# Antibody Fv edits against bacterial 8-oxo-dGTP diphosphatase

A phenylalanine on a helix marks this site on bacterial 8-oxo-dGTP diphosphatase. Around it lie three valines, a leucine and a lysine, along with a serine and a loop threonine. All structures and binding effects here are computed and would need testing by experiment.

Target: MIAVTAAVILHDGKVLIAQRALDKKLAGKWEFPGGKIEPGETPEACLIREIQEELGVIIEVERFFTETEYHYDTESIKLLAYIARWIDGDFQLAAHSQIQWVTPSELVGYDFAPADVPIVKKLFLTPFPISIKKPSNH

Starting Fv: VH: EVTLKESGPALVKPTQTLTLTCTFSGFTLNSDVIGVGWIRQPPGKALEWLANINHNDKKYYNPSLKNRLTISKDTSKNQVVLTMTNMDPVDTATYYCARVYRRALDVWGQGTMVTVSS VL: DIQMTQSPSSLSASVGDRVTITCLASEDIGFLLAWYQQKPGKAPKLLIYAADTLQSGVPSRFSGSGSGTDYTLTISSLQPEDFATYYCQQYSSRRSTFGGGTKVEIK

Here is the predicted structure of the unmutated complex.
């Protein structure tokens, strides 16, 4: 089972979602950005690294949100989702075709990758998470 | 306690305009996950969604009836109003209003029967 | 528009039976599906939302499952008070649609 991270990045009452590039698996599907945990890496460190690599920004990981398992034909993943906030930098998209900041009511209108659907469902079914710390300077 | 109640005429003549009022209590239209919707049910037939309105005045209509429907709200009175033009006997139905909560219809009014006949 | 095909249109079962009702969506609706119960002369009552989440106050013998286009409502042990018509509803689009209904009759 492969450990993968996902970031629920909050800003001004919205969450960041990203559209997978058209030349990738699941092209055009939406996701919470993240990636595979490398040997010796914590999930939090993985998220900070992956978000900088994919989106060019610096985040602070605040807390664990949920975990879920997804079973593909040839492998299974454990997806670890964390609440995070955008603290610095301007978005530079290296891996995604676009990003959107969405409210809870807008979130369910997007076509998500199957592994991410349980995260969307939890965000939909529970009170929308808020950052406990002060908003970023953006 | 969340409640909704429909009011309006029980009888409407063909070609007339139907106006229905939903008066609700126990909640306000104060967030983007809360709204009010209208649904109808002809006698012995399935439910048919008509329209929704949310807190920031976004409105959604059944496309087969879009030219005939108008939905509006008066948040100071906790009321939502549905207007349906050019009524026909096939529009005879029980009309319900319901709370939209996270897009599902979690609390329904008791319904009001509207008969369309000459 | 998203069409919801509900089956069967009616069924008859005994108290204690396991009953299943299905809805088929014309396109992927994810988890954005609800089930309603309607007793004669009454307004519908929400049973299940988000495909599988029980509304507060609904007995645990009711359950929902499914994803994509195929959804099922199950009553694990039918009770006399479960005589009703059941409707599914997709709310994946802002222009919601209902299934045609399933009438459950108790022998």
């Amino acid at each position: 089972m492969i450990a993968v991270t996902a970031a629920v990045i909050l800003h001004d009452g919205k969450v960041l979602i990203a559209q997978r590039a058209l030349d990738k698996k699941l092209a055009g599907k939406w996701e919470f950005p993240g990636g595979k945990i490398e040997p010796g890496e914590t999930p939090e460190a993985c998220l900070i690294r992956e978000i900088q690599e994919e989106l060019g920004v610096i985040i602070e990981v605040e807390r664990f949100f949920t975990e879920t398992e997804y079973h593909y034909d040839t492998e299974s993943i454990k997806l670890l989702a964390y609440i995070a906030r955008w603290i610095d930098g301007d978005f530079q998209l290296a891996a995604h075709s676009q990003i959107q900041w969405v409210t809870p009511s807008e979130l369910v209108g997007y076509d998500f990758a199957p592994a991410d659907v349980p995260i969307v469902k939890k965000l939909f079914l529970t009170p929308f998470p808020i950052s406990i710390k002060k908003p970023s300077n953006h | 306690e969340v409640t909704l109640k429909e009011s309006g005429p029980a009888l409407v003549k063909p070609t007339q305009t139907l106006t229905l009022t939903c008066t609700f209590s126990g909640f306000t239209l104060n967030s983007d996950v809360i709204g009010v919707g209208w649904i109808r049910q002809p006698p012995g037939k399935a439910l048919e969604w008509l329209a929704n309105i949310n807190h920031n005045d976004k409105k959604y209509y059944n496309p087969s009836l879009k030219n005939r429907l108008t939905i509006s709200k008066d948040t100071s009175k906790n009321q939502v109003v549905l207007t349906m033009t050019n009524m026909d006997p096939v529009d005879t139905a029980t009309y319900y209003c319901a709370r939209v909560y996270r897009r599902a219809l979690d609390v329904w009014g008791q319904g009001t029967m509207v008969t369309v006949s000459s | 528009d998203i069409q919801m095909t509900q089956s069967p249109s009616s069924l008859s079962a005994s108290v204690g039976d396991r009953v299943t009702i299905t809805c088929l969506a014309s396109e992927d609706i994810g988890f954005l599906l609800a089930w309603y119960q309607q007793k004669p002369g009454k307004a519908p009552k929400l049973l299940i939302y988000a495909a599988d989440t029980l509304q507060s106050g609904v007995p645990s013998r009711f359950s929902g499952s499914g994803s994509g286009t195929d959804y099922t409502l199950t009553i694990s042990s039918l009770q006399p008070e479960d005589f009703a018509t059941y409707y599914c509803q997709q709310y994946s689009s802002r222009r919601s649609t209902f299934g045609g209904g399933t009438k459950v009759e108790i022998k």

Antibody residues carry H: or L: for the heavy or light chain, and target residues have no prefix. Numbering is sequential along each chain.

## H:D32N

Here's the deal with H:D32N: it is predicted to bind far worse than the starting design. In CDR-H1, H:D32 hydrogen bonds to T103 and S105, whereas the asparagine candidate cannot be placed reliably on the target. Asparagine keeps the size but loses the charge and one acceptor oxygen, which suggests that these two hydroxyl-bearing residues prefer a carboxylate.

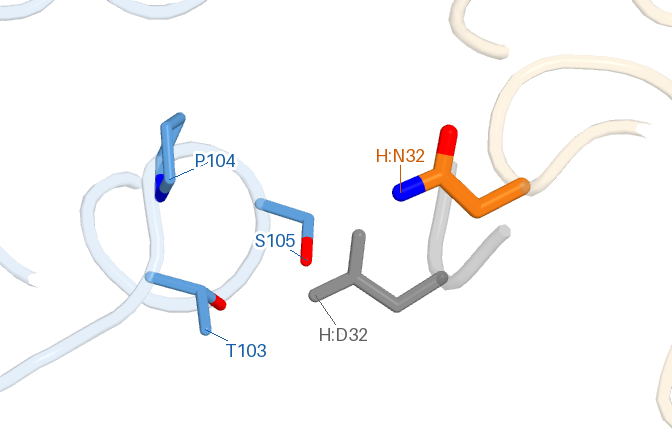
H:D32N, with the old side chain in gray, the new one in orange, and target residues T103, P104 and S105 in blue. Only one of the repeated predictions is pictured each time, with dashes for its possible hydrogen bonds; the description keeps to bonds found in a majority of the models.

## H:R103I and L:F31E

If we introduce H:R103I and L:F31E, we see much looser predicted binding, with no dependable bound structure. Beforehand, H:R103 in CDR-H3 rests on V108, and L:F31 in CDR-L1 lies against V108, V117, V120, K121 and F124. Burying a charged glutamate in that largely nonpolar patch is probably costly, although the two edits cannot be judged separately.

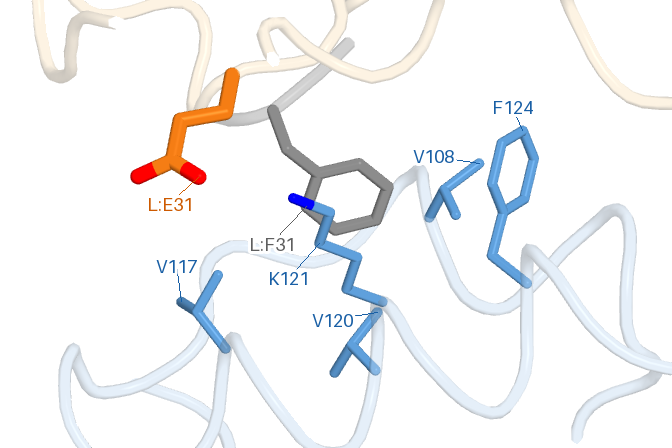
L:F31E, overlaid on the earlier design's pose, with V108, V117, V120, K121 and F124.

## H:D32Y

Set against the starting design, H:D32Y is predicted to bind far more weakly, and its position on the target is uncertain. A bulky, neutral ring probably cannot reproduce the aspartate's hydrogen bonds to T103 and S105. Like asparagine, tyrosine removes the negative charge, so H:D32 stays.

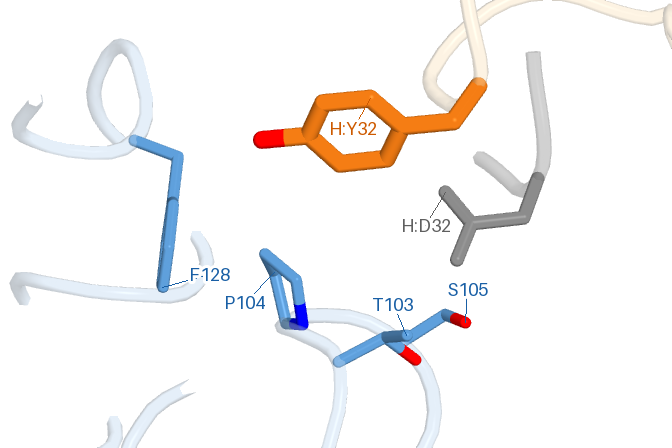
H:D32Y beside T103, P104, S105 and F128.

## L:T53N and L:S92K

Taken as a pair, L:T53N and L:S92K are expected to bind the target more tightly than the starting design. In CDR-L2, L:N53 only grazes K121 and L125, as the threonine does. In CDR-L3, L:S92 has no lasting contact, but the longer L:K92 hydrogen bonds to the backbone of V108 and Y110 and forms a salt bridge with D111. These contacts could explain the gain, though neither edit is tested alone. Both carry forward.

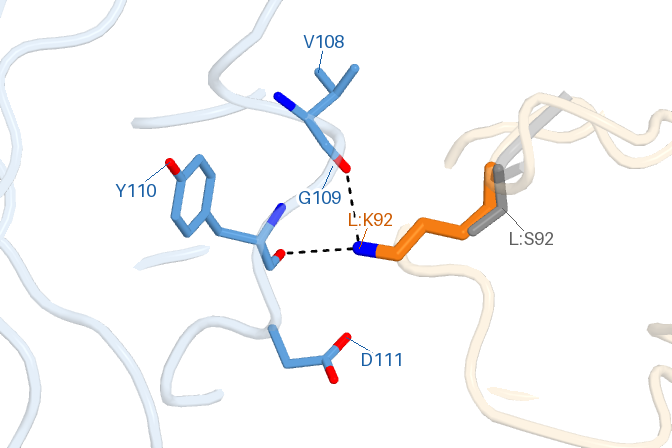
L:S92K with V108, G109, Y110 and D111.

## L:R94W

Applied to the best design so far, L:R94W is roughly neutral for predicted binding. This CDR-L3 arginine only brushes S105, and tryptophan finds no regular partner. The position seems too peripheral for the change to matter, and the edit is not kept.

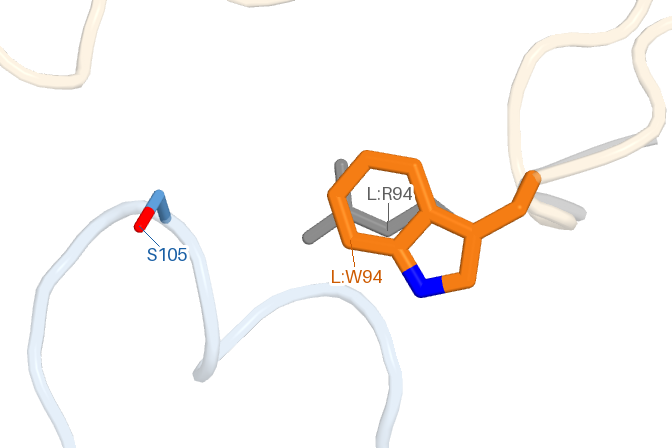
L:R94W near S105.

## H:I34V and H:H55W

With H:I34V and H:H55W, the story is that predicted binding stays about the same. Neither the CDR-H1 nor the CDR-H2 position keeps contact with the target, before or after, which probably explains the indifference. Neither edit is kept.

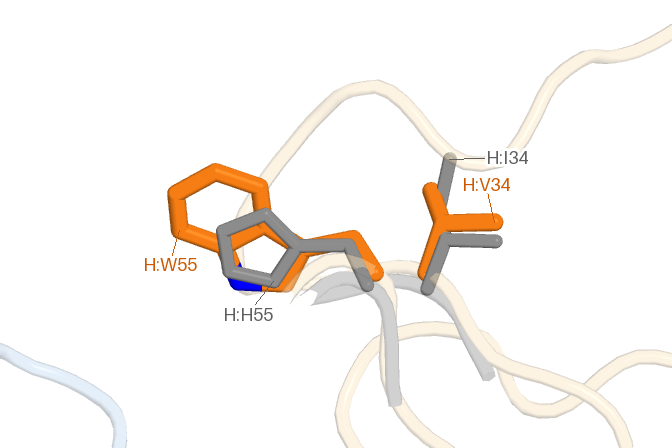
H:I34V and H:H55W, with no target residue close enough to draw.

## H:R103N

If we introduce H:R103N, we see looser modelled binding. In the best design so far, H:R103 lies against V108 and F124. Asparagine hardly reaches either, and neighboring H:R102 loses its packing with L125. The arginine's long carbon chain likely supplies nonpolar contact that a short amide cannot, and it stays.

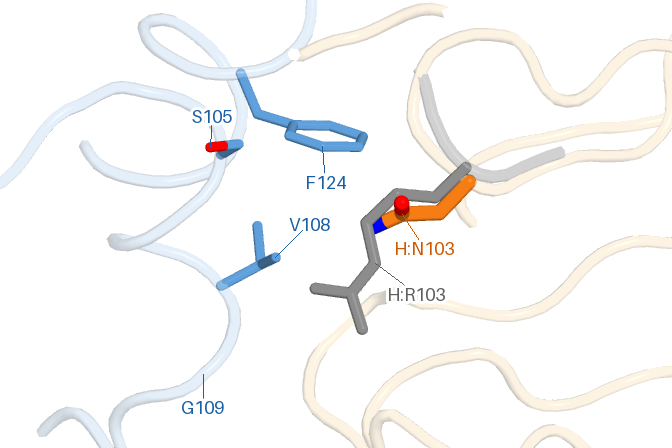
H:R103N with S105, V108, G109 and F124.

## H:R102Y and L:K92Y

Compared with the best design so far, the candidate with H:R102Y and L:K92Y is predicted to bind far more weakly, and yields no trustworthy complex. It replaces the CDR-H3 arginine that hydrogen bonds to the F124 backbone and leans on F124 and L125. It also removes the lysine that engages V108, Y110 and D111. Rigid rings may fit poorly where flexible chains reach, but either edit could be responsible. Both are dropped.

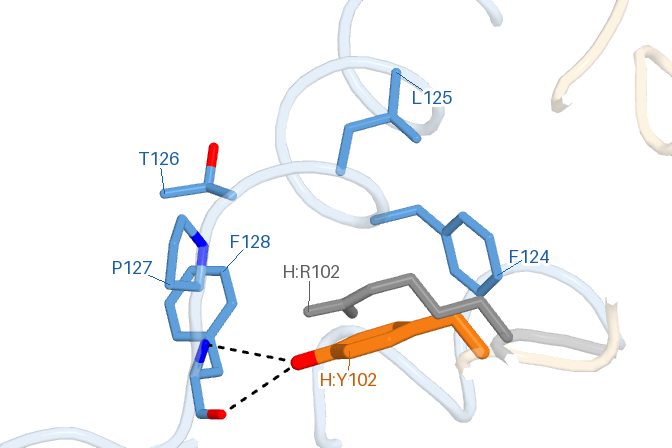
H:R102Y with F124, L125, T126, P127 and F128.

## L:F31Y

Taken alone, L:F31Y is expected to bind far less tightly than the best design so far. L:F31 nestles among V117, V120, K121 and F124, and one added hydroxyl leaves the Fv without a reliable placement. The patch probably offers that group neither room nor a hydrogen-bond partner. A dislike of polar groups would also fit the earlier candidate containing L:F31E. Phenylalanine stays.

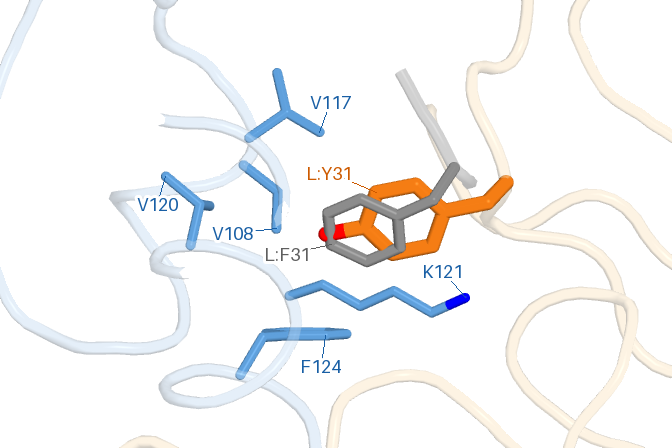
L:F31Y among V108, V117, V120, K121 and F124.

## H:R102Q

Applied to the best design so far, H:R102Q favors predicted binding and carries forward. Glutamine preserves the packing against F124 and L125 and the hydrogen bond to the F124 backbone, and adds one to the L125 backbone. Elsewhere, H:D32 regains its bond to T103, while L:K92 loses its links to Y110 and D111. A flexible amide that both donates and accepts hydrogen bonds may suit this stretch of backbone better than arginine does.

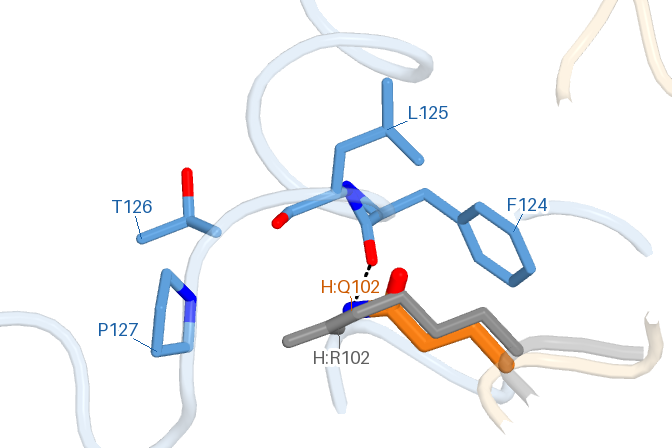
H:R102Q with F124, L125, T126 and P127.

## L:G30I

Here's how L:G30I fares: it is predicted to bind better, and it carries forward. Glycine at this CDR-L1 position has no persistent contact, whereas isoleucine sits against V108. Pairing two branched nonpolar side chains plausibly outweighs the accompanying loss of the hydrogen bond from L:K92 to the V108 backbone.

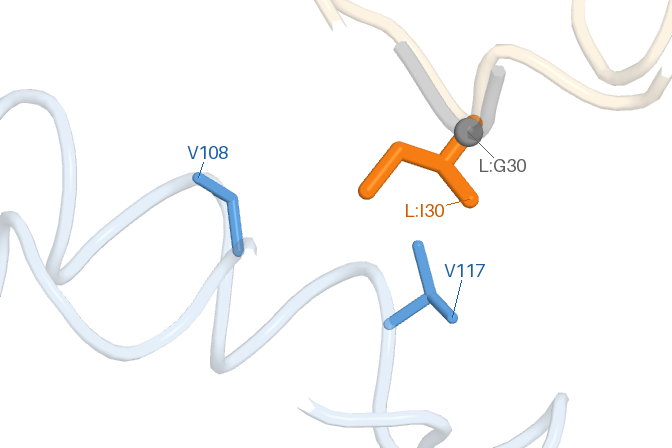
L:G30I beside V108 and V117.

## L:D52R

If we introduce L:D52R, computed binding becomes much looser, and no bound arrangement is convincing. L:D52 in CDR-L2 forms a salt bridge with K121. Arginine removes that pairing and would bring two positive charges together, the likely source of the penalty. Aspartate stays.

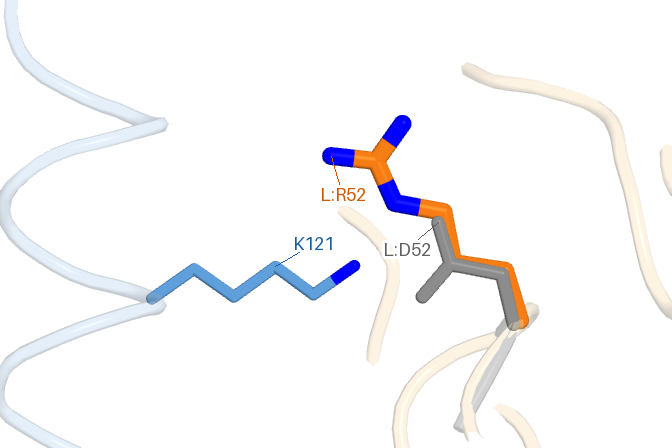
L:D52R, overlaid on the earlier design's pose, with K121.

## H:R103S

Next to the best design so far, H:R103S is predicted to bind far more weakly and is not kept. Arginine presses against F124, which serine only skims. As with asparagine, a short polar side chain seems to lack the reach, although this one contact does not fully explain so large a drop.

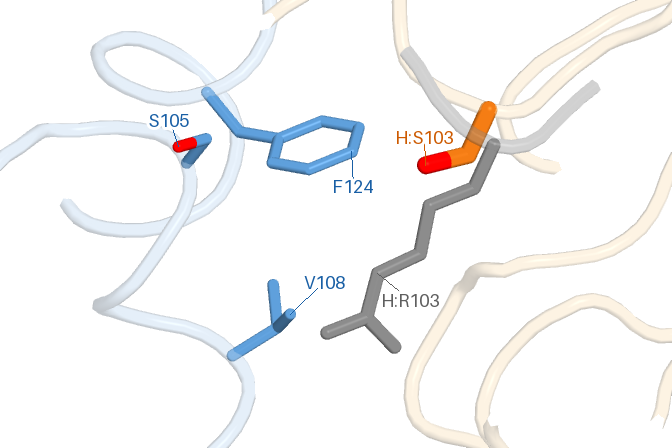
H:R103S with S105, V108 and F124.

## H:R103S and L:I30A

Taken together, H:R103S and L:I30A are expected to bind far less tightly than the best design so far. Serine again scarcely meets F124, while alanine gives up the V108 contact and merely grazes V117. H:R103S is already very costly alone, so the share of L:I30A is unclear. Neither edit is kept.

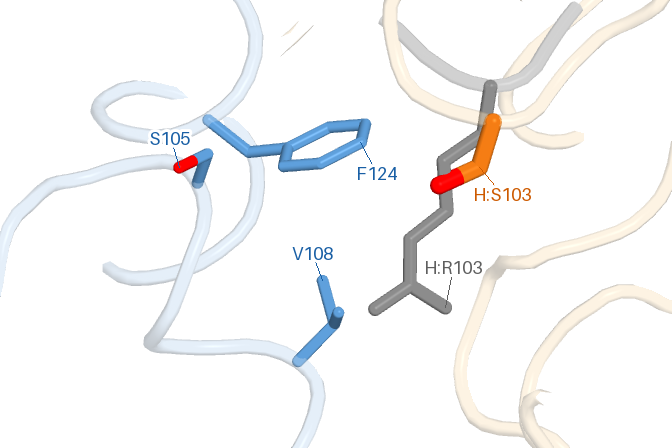
H:R103S in the paired candidate, with S105, V108 and F124.

## H:R102Q, L:G30I, L:T53N and L:S92K combined

The best design overall carries these four edits. It is predicted to bind far better than the starting Fv, and its interface is modelled with confidence.

Final Fv: VH: EVTLKESGPALVKPTQTLTLTCTFSGFTLNSDVIGVGWIRQPPGKALEWLANINHNDKKYYNPSLKNRLTISKDTSKNQVVLTMTNMDPVDTATYYCARVYQRALDVWGQGTMVTVSS VL: DIQMTQSPSSLSASVGDRVTITCLASEDIIFLLAWYQQKPGKAPKLLIYAADNLQSGVPSRFSGSGSGTDYTLTISSLQPEDFATYYCQQYKSRRSTFGGGTKVEIK

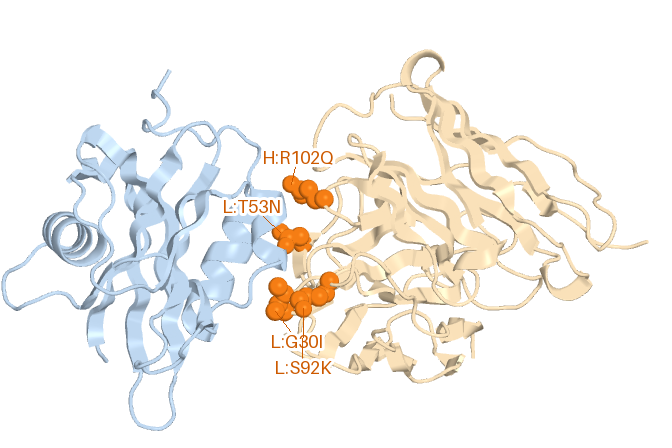
The final complex, with the target in pale blue, the Fv in pale orange, and side chains that differ from the start as orange spheres.

## What this target wants from a binder

The predictions favor nonpolar cover over F124 and its neighbors: phenylalanine at L:31, a branched hydrophobic residue at L:30 against V108, and a long side chain such as arginine at H:103. L:L32, L:Y49 and L:A50 add packing, though no candidate varies them.

For polar contacts, they favor aspartate at H:32 for T103 and S105, aspartate at L:52 for K121, and glutamine at H:102 for the F124 backbone. L:N53 and L:K92 are favored as a pair, but neither holds a steady contact in the final complex.

The predictions argue against a polar group at L:31, losing the carboxylate at H:32, a positive charge facing K121, and short polar side chains at H:103.